The target is the Sporulation initiation factor Spo0A C-terminal domain-containing protein from Eubacteriales.

Target sequence: MMTNKIYGLLSSLGITANYAGFFYVADAVSMAFSDTGNLLLVTKRLYPQIAKRYNTSAKNVERNIRTIINVAWENNPQLLVDLAQNPLPCKPTPSEFIAILTISLLHSESA

Starting nanobody, numbered sequentially along the chain: QVQLVESGGGLVQPGGSLRLSCAASGFTLSDALASWVRQAPGEGFEWVSSITKKGKTRDGDSAKGRFTTSRDDAKNTLYLQMSNLQPEDTGVYYCATIRFTRTRGLVISWGQGTQVTVSS

Computed backbone of the complex, before any changes:
């Protein structure tokens, strides 16, 4: 199940469900996995859709995702490098983070 | 300089076929997640299909059963073979790529688009 794989990746990065961003990122990755165009238009499409679902603002969605990225970068930056299959010059942006997780799942589920 | 150039669009009757091309320069296309995206007049972007670095394709609902995405690594070119075209397929078709680089992180590149018109 794709949802369980997303939750597993977030847990491996040290992110737990007590973070609002846990659910925002899980939804963002699920949407992008189902429709890759969402990776191309994160600010214009993903954030508004998630904000509507959780009755919040796109700005709040982005802020909570940045908090998640800080946690992941401090806890297990090597896992992010491994998932990206490329060195990361610095902490990823929200769009980069969503893309790293989504593209990793696309490659691992391509059997 | 990085560039994506689409071609192969045009006017076709319902039921017809077209093959779109997207020539990439300035980077290796097989290093990217490459996608076709379209935009109908007055509407937002619709994802058509993607191909991964390893060559696996994923299709949006509009493409399933009718469109085939492929990549020719020797020509550094992405293709979209469209069949059984209908008026609702009319729009501008773009190729877009997502890749990671050592110096800039994630890079997204877009082509200029090619017009596809399906009309009697």
């Amino acid at each position: 199940m794709m949802t369980n794989k997303i939750y597993g990746l977030l847990s491996s990065l040290g992110i737990t469900a007590n973070y609002a961003g846990f659910f925002y990122v899980a939804d963002a990755v699920s949407m992008a996995f189902s429709d890759t165009g969402n990776l191309l238009l994160v600010t214009k499409r993903l954030y508004p859709q998630i904000a509507k679902r959780y009755n919040t603002s796109a700005k709040n969605v982005e802020r909570n995702i940045r908090t998640i990225i800080n946690v992941a970068w401090e806890n297990n930056p090597q896992l992010l490098v491994d998932l990206a299959q490329n060195p990361l010059p610095c902490k990823p942006t929200p769009s980069e983070f969503i893309a790293i997780l989504t593209i990793s799942l696309l490659h691992s589920e391509s059997a | 300089q990085v560039q994506l150039v689409e071609s192969g669009g045009g006017l076709v009757q319902p039921g017809g076929s077209l093959r779109l091309s997207c020539a990439a320069s300035g980077f290796t296309l097989s290093d990217a997640l490459a996608s076709w995206v379209r935009q109908a007049p007055g509407e937002g972007f619709e994802w058509v299909s993607s191909i991964t670095k390893k060559g696996k394709t994923r299709d949006g609902d509009s493409a399933k059963g009718r469109f085939t995405t492929s990549r020719d690594d020797a020509k550094n070119t992405l293709y979209l073979q469209m069949s059984n075209l209908q008026p609702e397929d009319t729009g501008v078709y773009y190729c877009a790529t997502i890749r990671f680089t050592r110096t800039r992180g994630l890079v997204i590149s877009w082509g200029q688009g090619t017009q596809v018109t399906v009309s009697s």

All structures and effects described here come from computational prediction, and no binding was measured.

## Mutant 1: CDR3 position 100

F100→Y is predicted to be very harmful. The binder's F100 rests against target N86 and I100, but with tyrosine the complex cannot be placed reliably. The added hydroxyl may be hard to accommodate beside a nonpolar side chain.

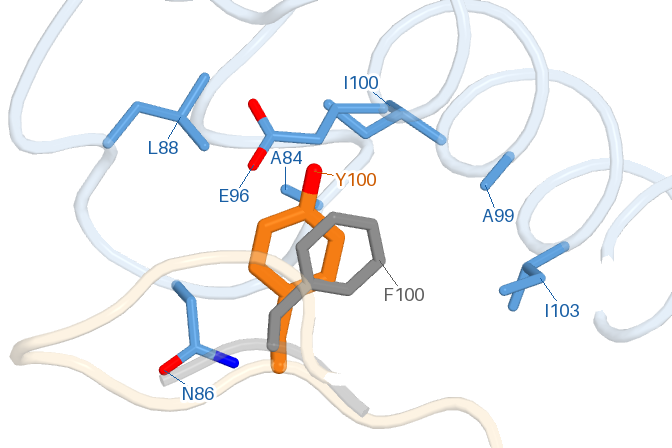
F100→Y near target N86 and I100, with the old side chain gray, the new one orange and target residues blue. In every panel, a dashed line is a polar contact in that particular model; a bond that most other predictions lack is treated as absent in the text.

## Mutant 2: CDR3 positions 101 and 105

T101→S with G105→D is predicted to destabilize the complex severely. The backbone of T101 hydrogen-bonds to target N86, while G105 only grazes target P89 and E96. No dependable binding geometry remains. Aspartate might repel E96, but neither substitution is tested alone.

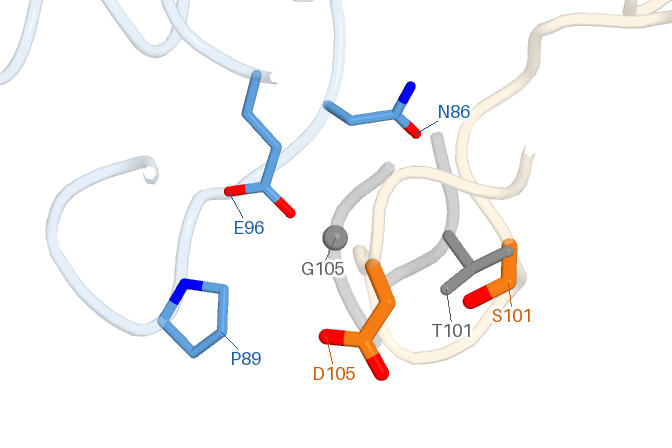
T101→S and G105→D with target N86, P89 and E96.

## Mutant 3: CDR2 position 58

R58→F is predicted to be harmful. Arginine lies against target F33 and L106 and hydrogen-bonds to the F33 backbone. Phenylalanine keeps only the L106 contact, so it probably gives up a polar anchor without compensation.

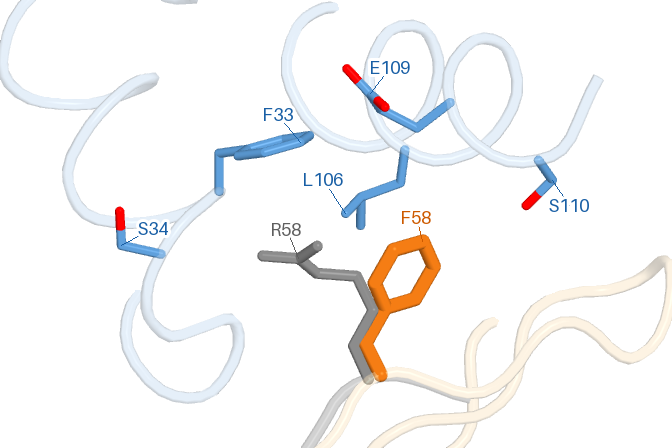
R58→F beside target F33 and L106.

## Mutant 4: positions 33 and 101

The prediction for L33→I with T101→V is a large destabilization. L33 in CDR1 touches target T36 and I103, and T101 supplies the backbone bond to target N86. The mutant has no convincing docked arrangement. Branching differently at 33 or removing the hydroxyl at 101 could each contribute.

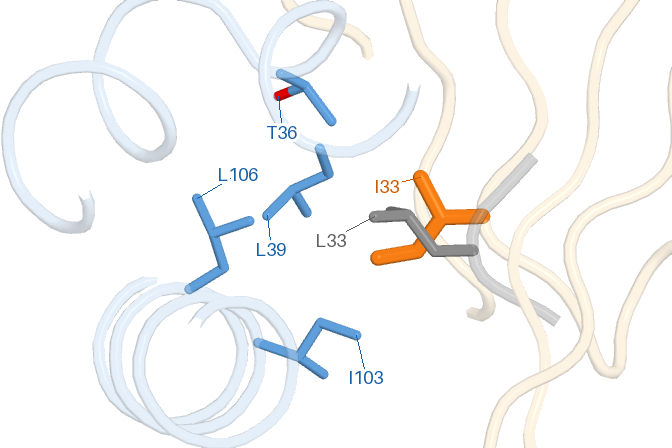
L33→I, shown with target T36 and I103.

## Mutant 5: CDR1 position 33

L33→D is also predicted to be very harmful. Leucine's contacts with target T36 and I103 give way to an uncertain placement of the whole binder. Burying a carboxylate against this largely nonpolar patch is probably costly.

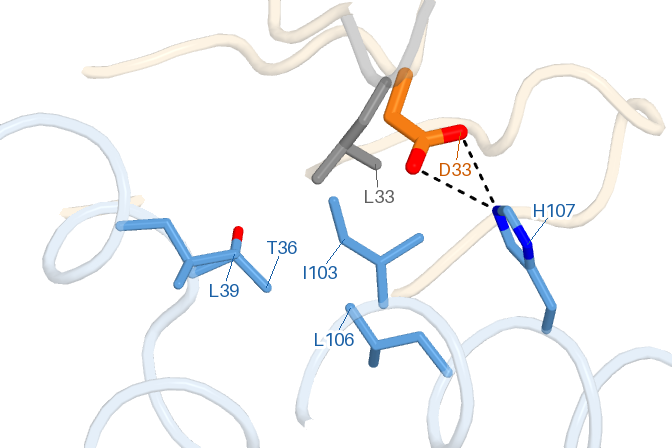
L33→D facing target T36 and I103.

## Mutant 6: positions 35 and 108

Together, S35→K and I108→Y are predicted to destabilize the complex greatly. S35 in CDR1 just brushes target T36 and L40, and I108 in CDR3 leans on L40. With both enlarged, no reliable complex emerges, perhaps because space around L40 is limited.

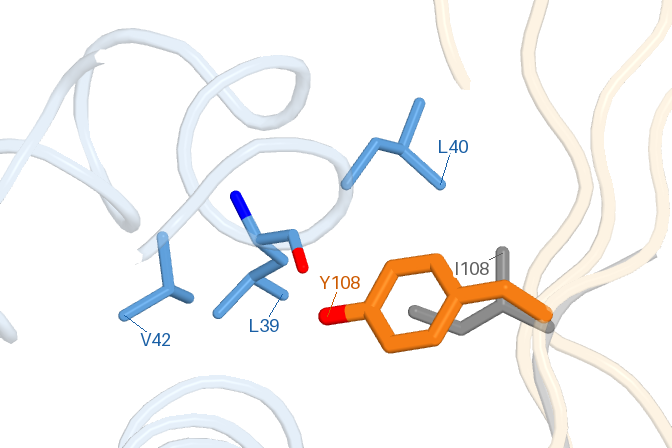
I108→Y laid onto the earlier design's pose, near target L39 and L40.

## Mutant 7: CDR2 position 52

T52→I is predicted to be helpful. Threonine contacts target H107, whereas isoleucine reaches both L106 and H107 on that helix. The larger nonpolar side chain likely covers this surface better. The binder's F100 also gains a backbone hydrogen bond to target N86. This mutant becomes the running best.

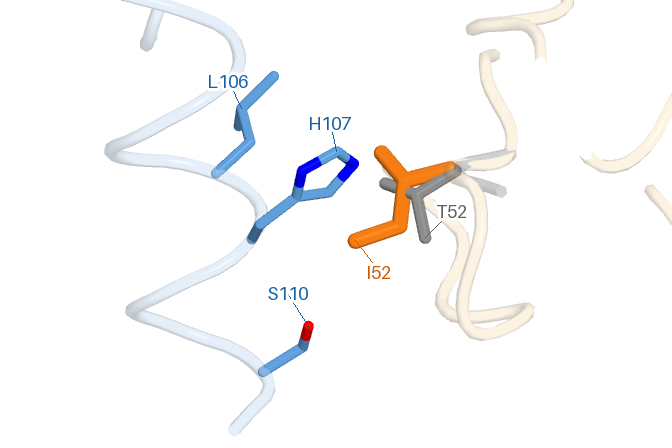
T52→I against target L106 and H107.

## Mutant 8: CDR3 position 106

The binder substitution L106→M is predicted to stabilize the complex. Methionine keeps leucine's side-chain contact and backbone hydrogen bond with target E96 and extends to target S95. Its longer, flexible chain may follow the helix more closely. Although F100 loses its new backbone bond, M106 joins I52 in the running best.

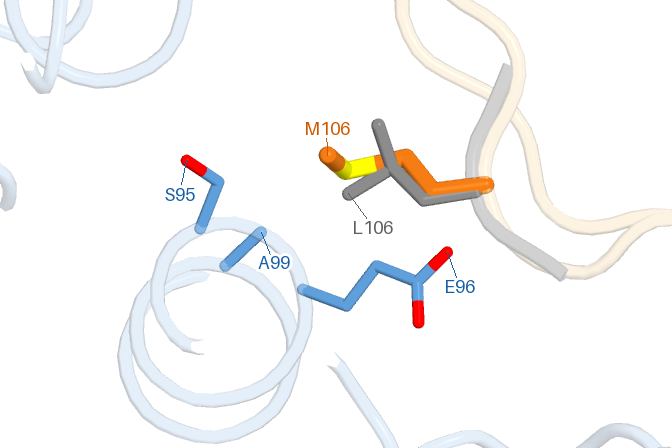
Binder L106→M alongside target S95 and E96.

## Mutant 9: CDR3 positions 96 and 98

A96→K plus I98→Y is predicted to do major harm. Both original residues touch target L40, and I98 also meets target L39. The mutant cannot be docked with confidence. A charge and a bulky ring plausibly fit these leucines poorly, though their effects cannot be separated.

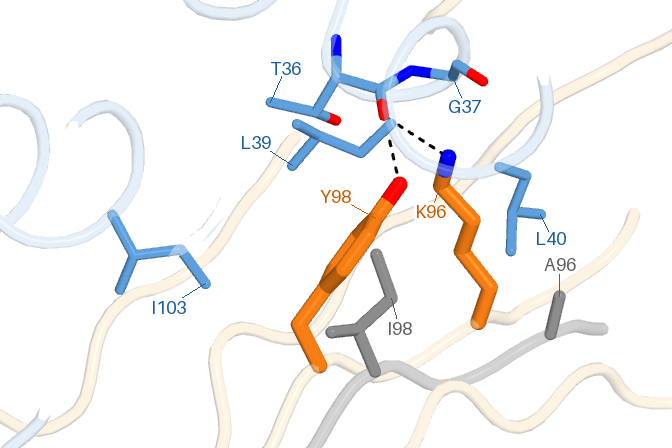
A96→K and I98→Y around target L39 and L40.

## Mutant 10: positions 52 and 102

I52→L with R102→K is predicted to be harmless, with no real gain. Leucine retains target L106 and H107, and lysine in CDR3 retains target P87, although binder R58 slips off target F33. Preserving the chemistry at both positions seems sufficient. The running best is unchanged.

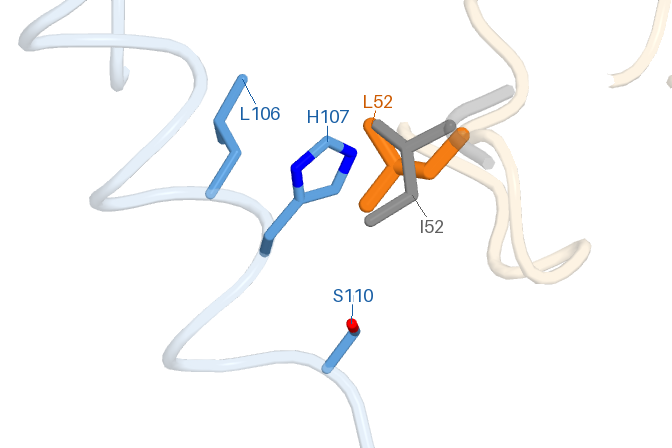
I52→L next to target L106 and H107.

## Mutant 11: positions 33 and 105

Combining L33→I and G105→F is predicted to destabilize the complex. Isoleucine keeps target I103 but loses T36. Phenylalanine, where glycine made little contact, spreads across target A84, N86, L88, E96 and I100.

Elsewhere, the binder's F100 shifts from target I100 to I103, and M106 and W110 gain target A99 and L41. However, I52 loses target H107 and R58 loses its packing with target F33. The new contacts may come at the price of displacing established ones.

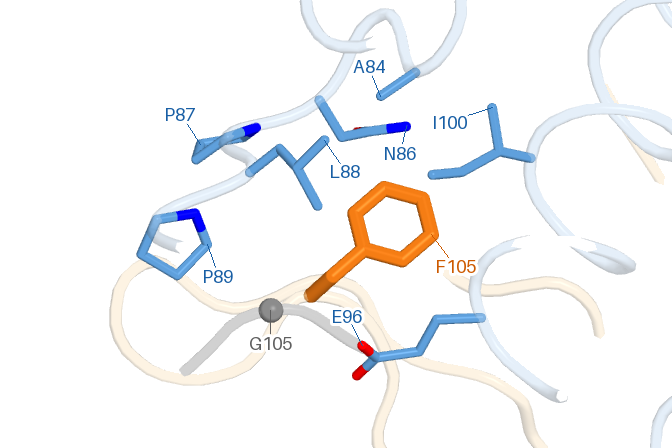
G105→F among target A84, N86, L88, E96 and I100.

## Mutant 12: CDR2 position 56

K56→R is predicted to be neutral. In the running best, lysine forms a salt bridge with target E109 and a hydrogen bond to the target S110 backbone. Arginine keeps the bridge, lies against E109 and bonds to the target L106 backbone instead. The trade looks even, and lysine stays.

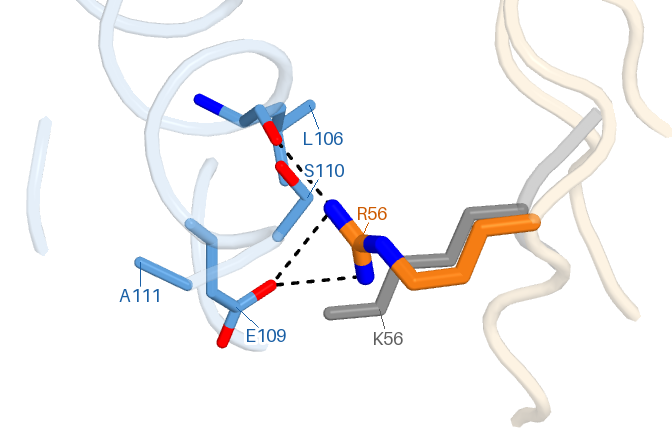
K56→R near target L106, E109 and S110.

## Mutant 13: CDR3 position 98

Predicted stability is essentially unchanged by I98→L. The side chain keeps target L39 and exchanges L40 for A99, while binder T101 loses its backbone bond to target N86. Either aliphatic shape appears acceptable, and the running best keeps isoleucine.

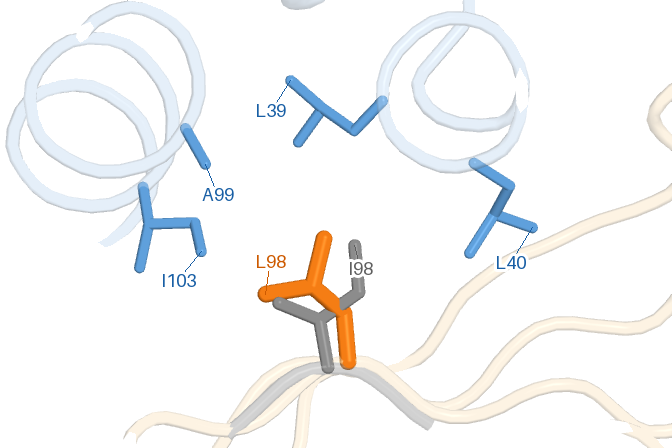
I98→L with target L39, L40 and A99.

## Mutant 14: positions 50 and 100

S50→A with F100→Y is predicted to be strongly harmful. Alanine in CDR2 scarcely reaches target T36, which serine contacted, although framework W47 gains a hydrogen bond there. Tyrosine keeps target N86 but loses target I100, and the T101 bond to N86 disappears. Tyrosine is the likelier culprit, given its effect alone in mutant 1.

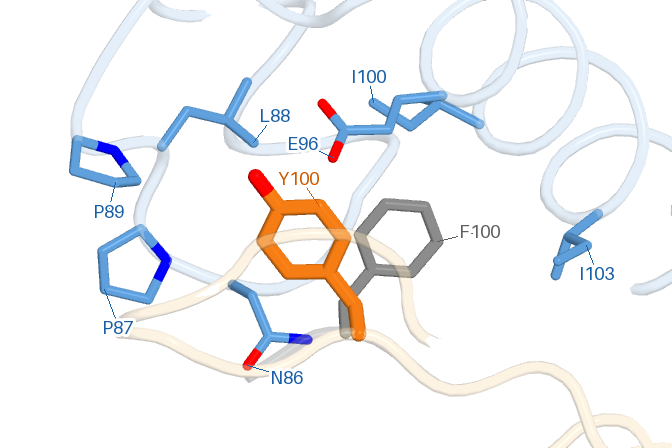
F100→Y in the region of target N86 and I100.

## Mutant 15: CDR2 position 50

A large destabilization is predicted for S50→W. Tryptophan keeps serine's contact with target T36 and adds target L106, but binder L33 loses T36 and I52 loses L106. The backbone bond to target N86 also passes from T101 to F100. The ring seems to crowd out its neighbours.

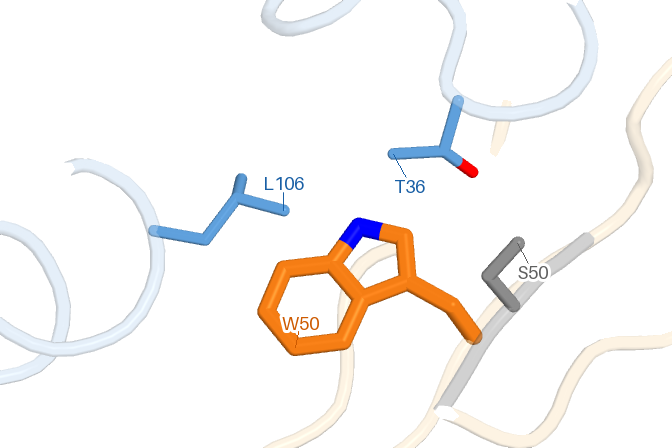
S50→W by target T36 and L106.

## Mutant 16: positions 58 and 105

R58→L with G105→N is predicted to stabilize the complex. Leucine keeps target L106 but gives up arginine's interactions with F33 and the salt bridge it makes to E109 in the running best. Asparagine nestles against target L88 and E96, hydrogen-bonding to E96 and the C90 backbone.

Binder W47 and S50 now hydrogen-bond to target T36, and K56 rests on target S110. Meanwhile, L33 and S50 lose their packing with T36, and R102 leaves target P87. Asparagine's new bonds are an appealing explanation, but neither substitution is isolated. Both enter the running best.

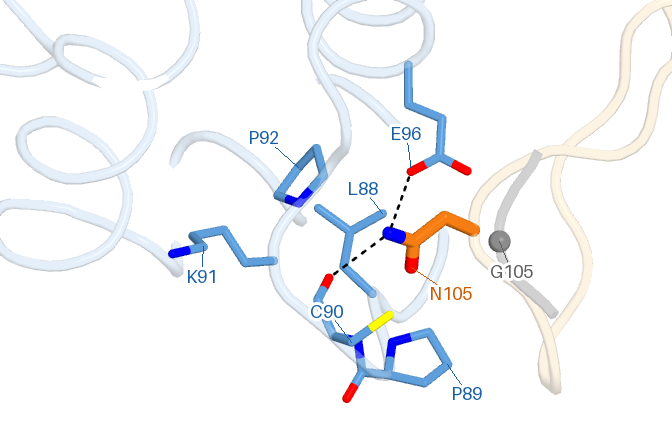
G105→N amid target L88, C90 and E96.

## Mutant 17: CDR3 positions 100 and 101

F100→I with T101→D is predicted to be very harmful. Isoleucine touches target N86 and gains a backbone bond to it, but no longer reaches target I100. Aspartate loses threonine's bond to N86 and makes no lasting target contact. Binder L33 regains target T36, evidently too little to compensate, and the pair is not kept.

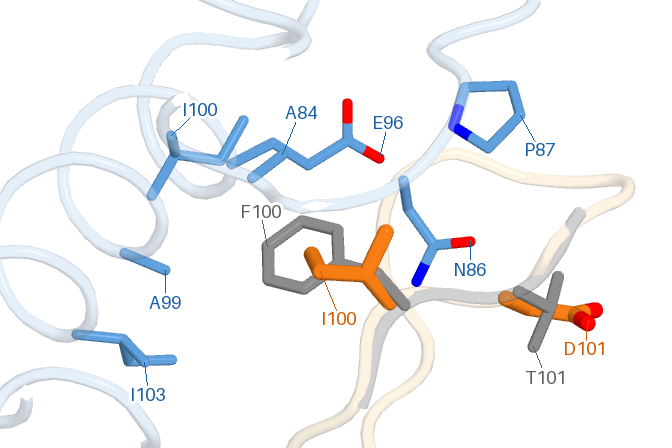
F100→I and T101→D near target N86 and I100.

## What this target wants

The best design overall is mutant 16, which carries T52→I, R58→L, G105→N and L106→M and is predicted to be far more favorable than the start.

Final sequence: QVQLVESGGGLVQPGGSLRLSCAASGFTLSDALASWVRQAPGEGFEWVSSIIKKGKTLDGDSAKGRFTTSRDDAKNTLYLQMSNLQPEDTGVYYCATIRFTRTRNMVISWGQGTQVTVSS

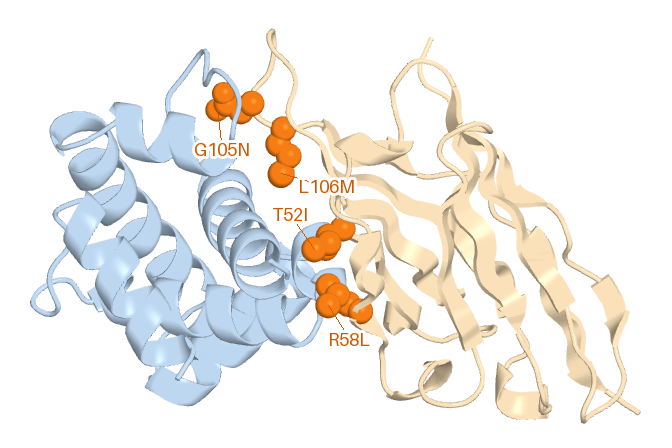
The final complex, with the target pale blue, the binder pale orange and side chains that differ from the start as orange spheres.

The predictions favor moderately sized nonpolar side chains against the target's helices. These include isoleucine or leucine at binder position 52 against L106 and H107, and methionine at 106 along S95, E96 and A99. They also favor keeping L33 against target I103, and A96, W110 and an aliphatic residue at 98 around target L39 and L40.

In CDR3, they favor retaining F100 against target N86 and I100, and T101 with its backbone bond to N86. Every mutant altering either fares much worse, though most carry two substitutions. Asparagine at 105 suits target C90 and E96, with the caveat that it is tested only alongside L58. The binder's W47 and small, polar S50 provide hydrogen bonds to target T36, and lysine or arginine serves at 56.

The predictions argue against aspartate at 33, tryptophan at 50, phenylalanine at 58 and tyrosine at 100. Less directly, they disfavor bulky or charged additions around target L40, and aspartate or phenylalanine at 105. New contacts appear less valuable when they push neighbouring residues off the target.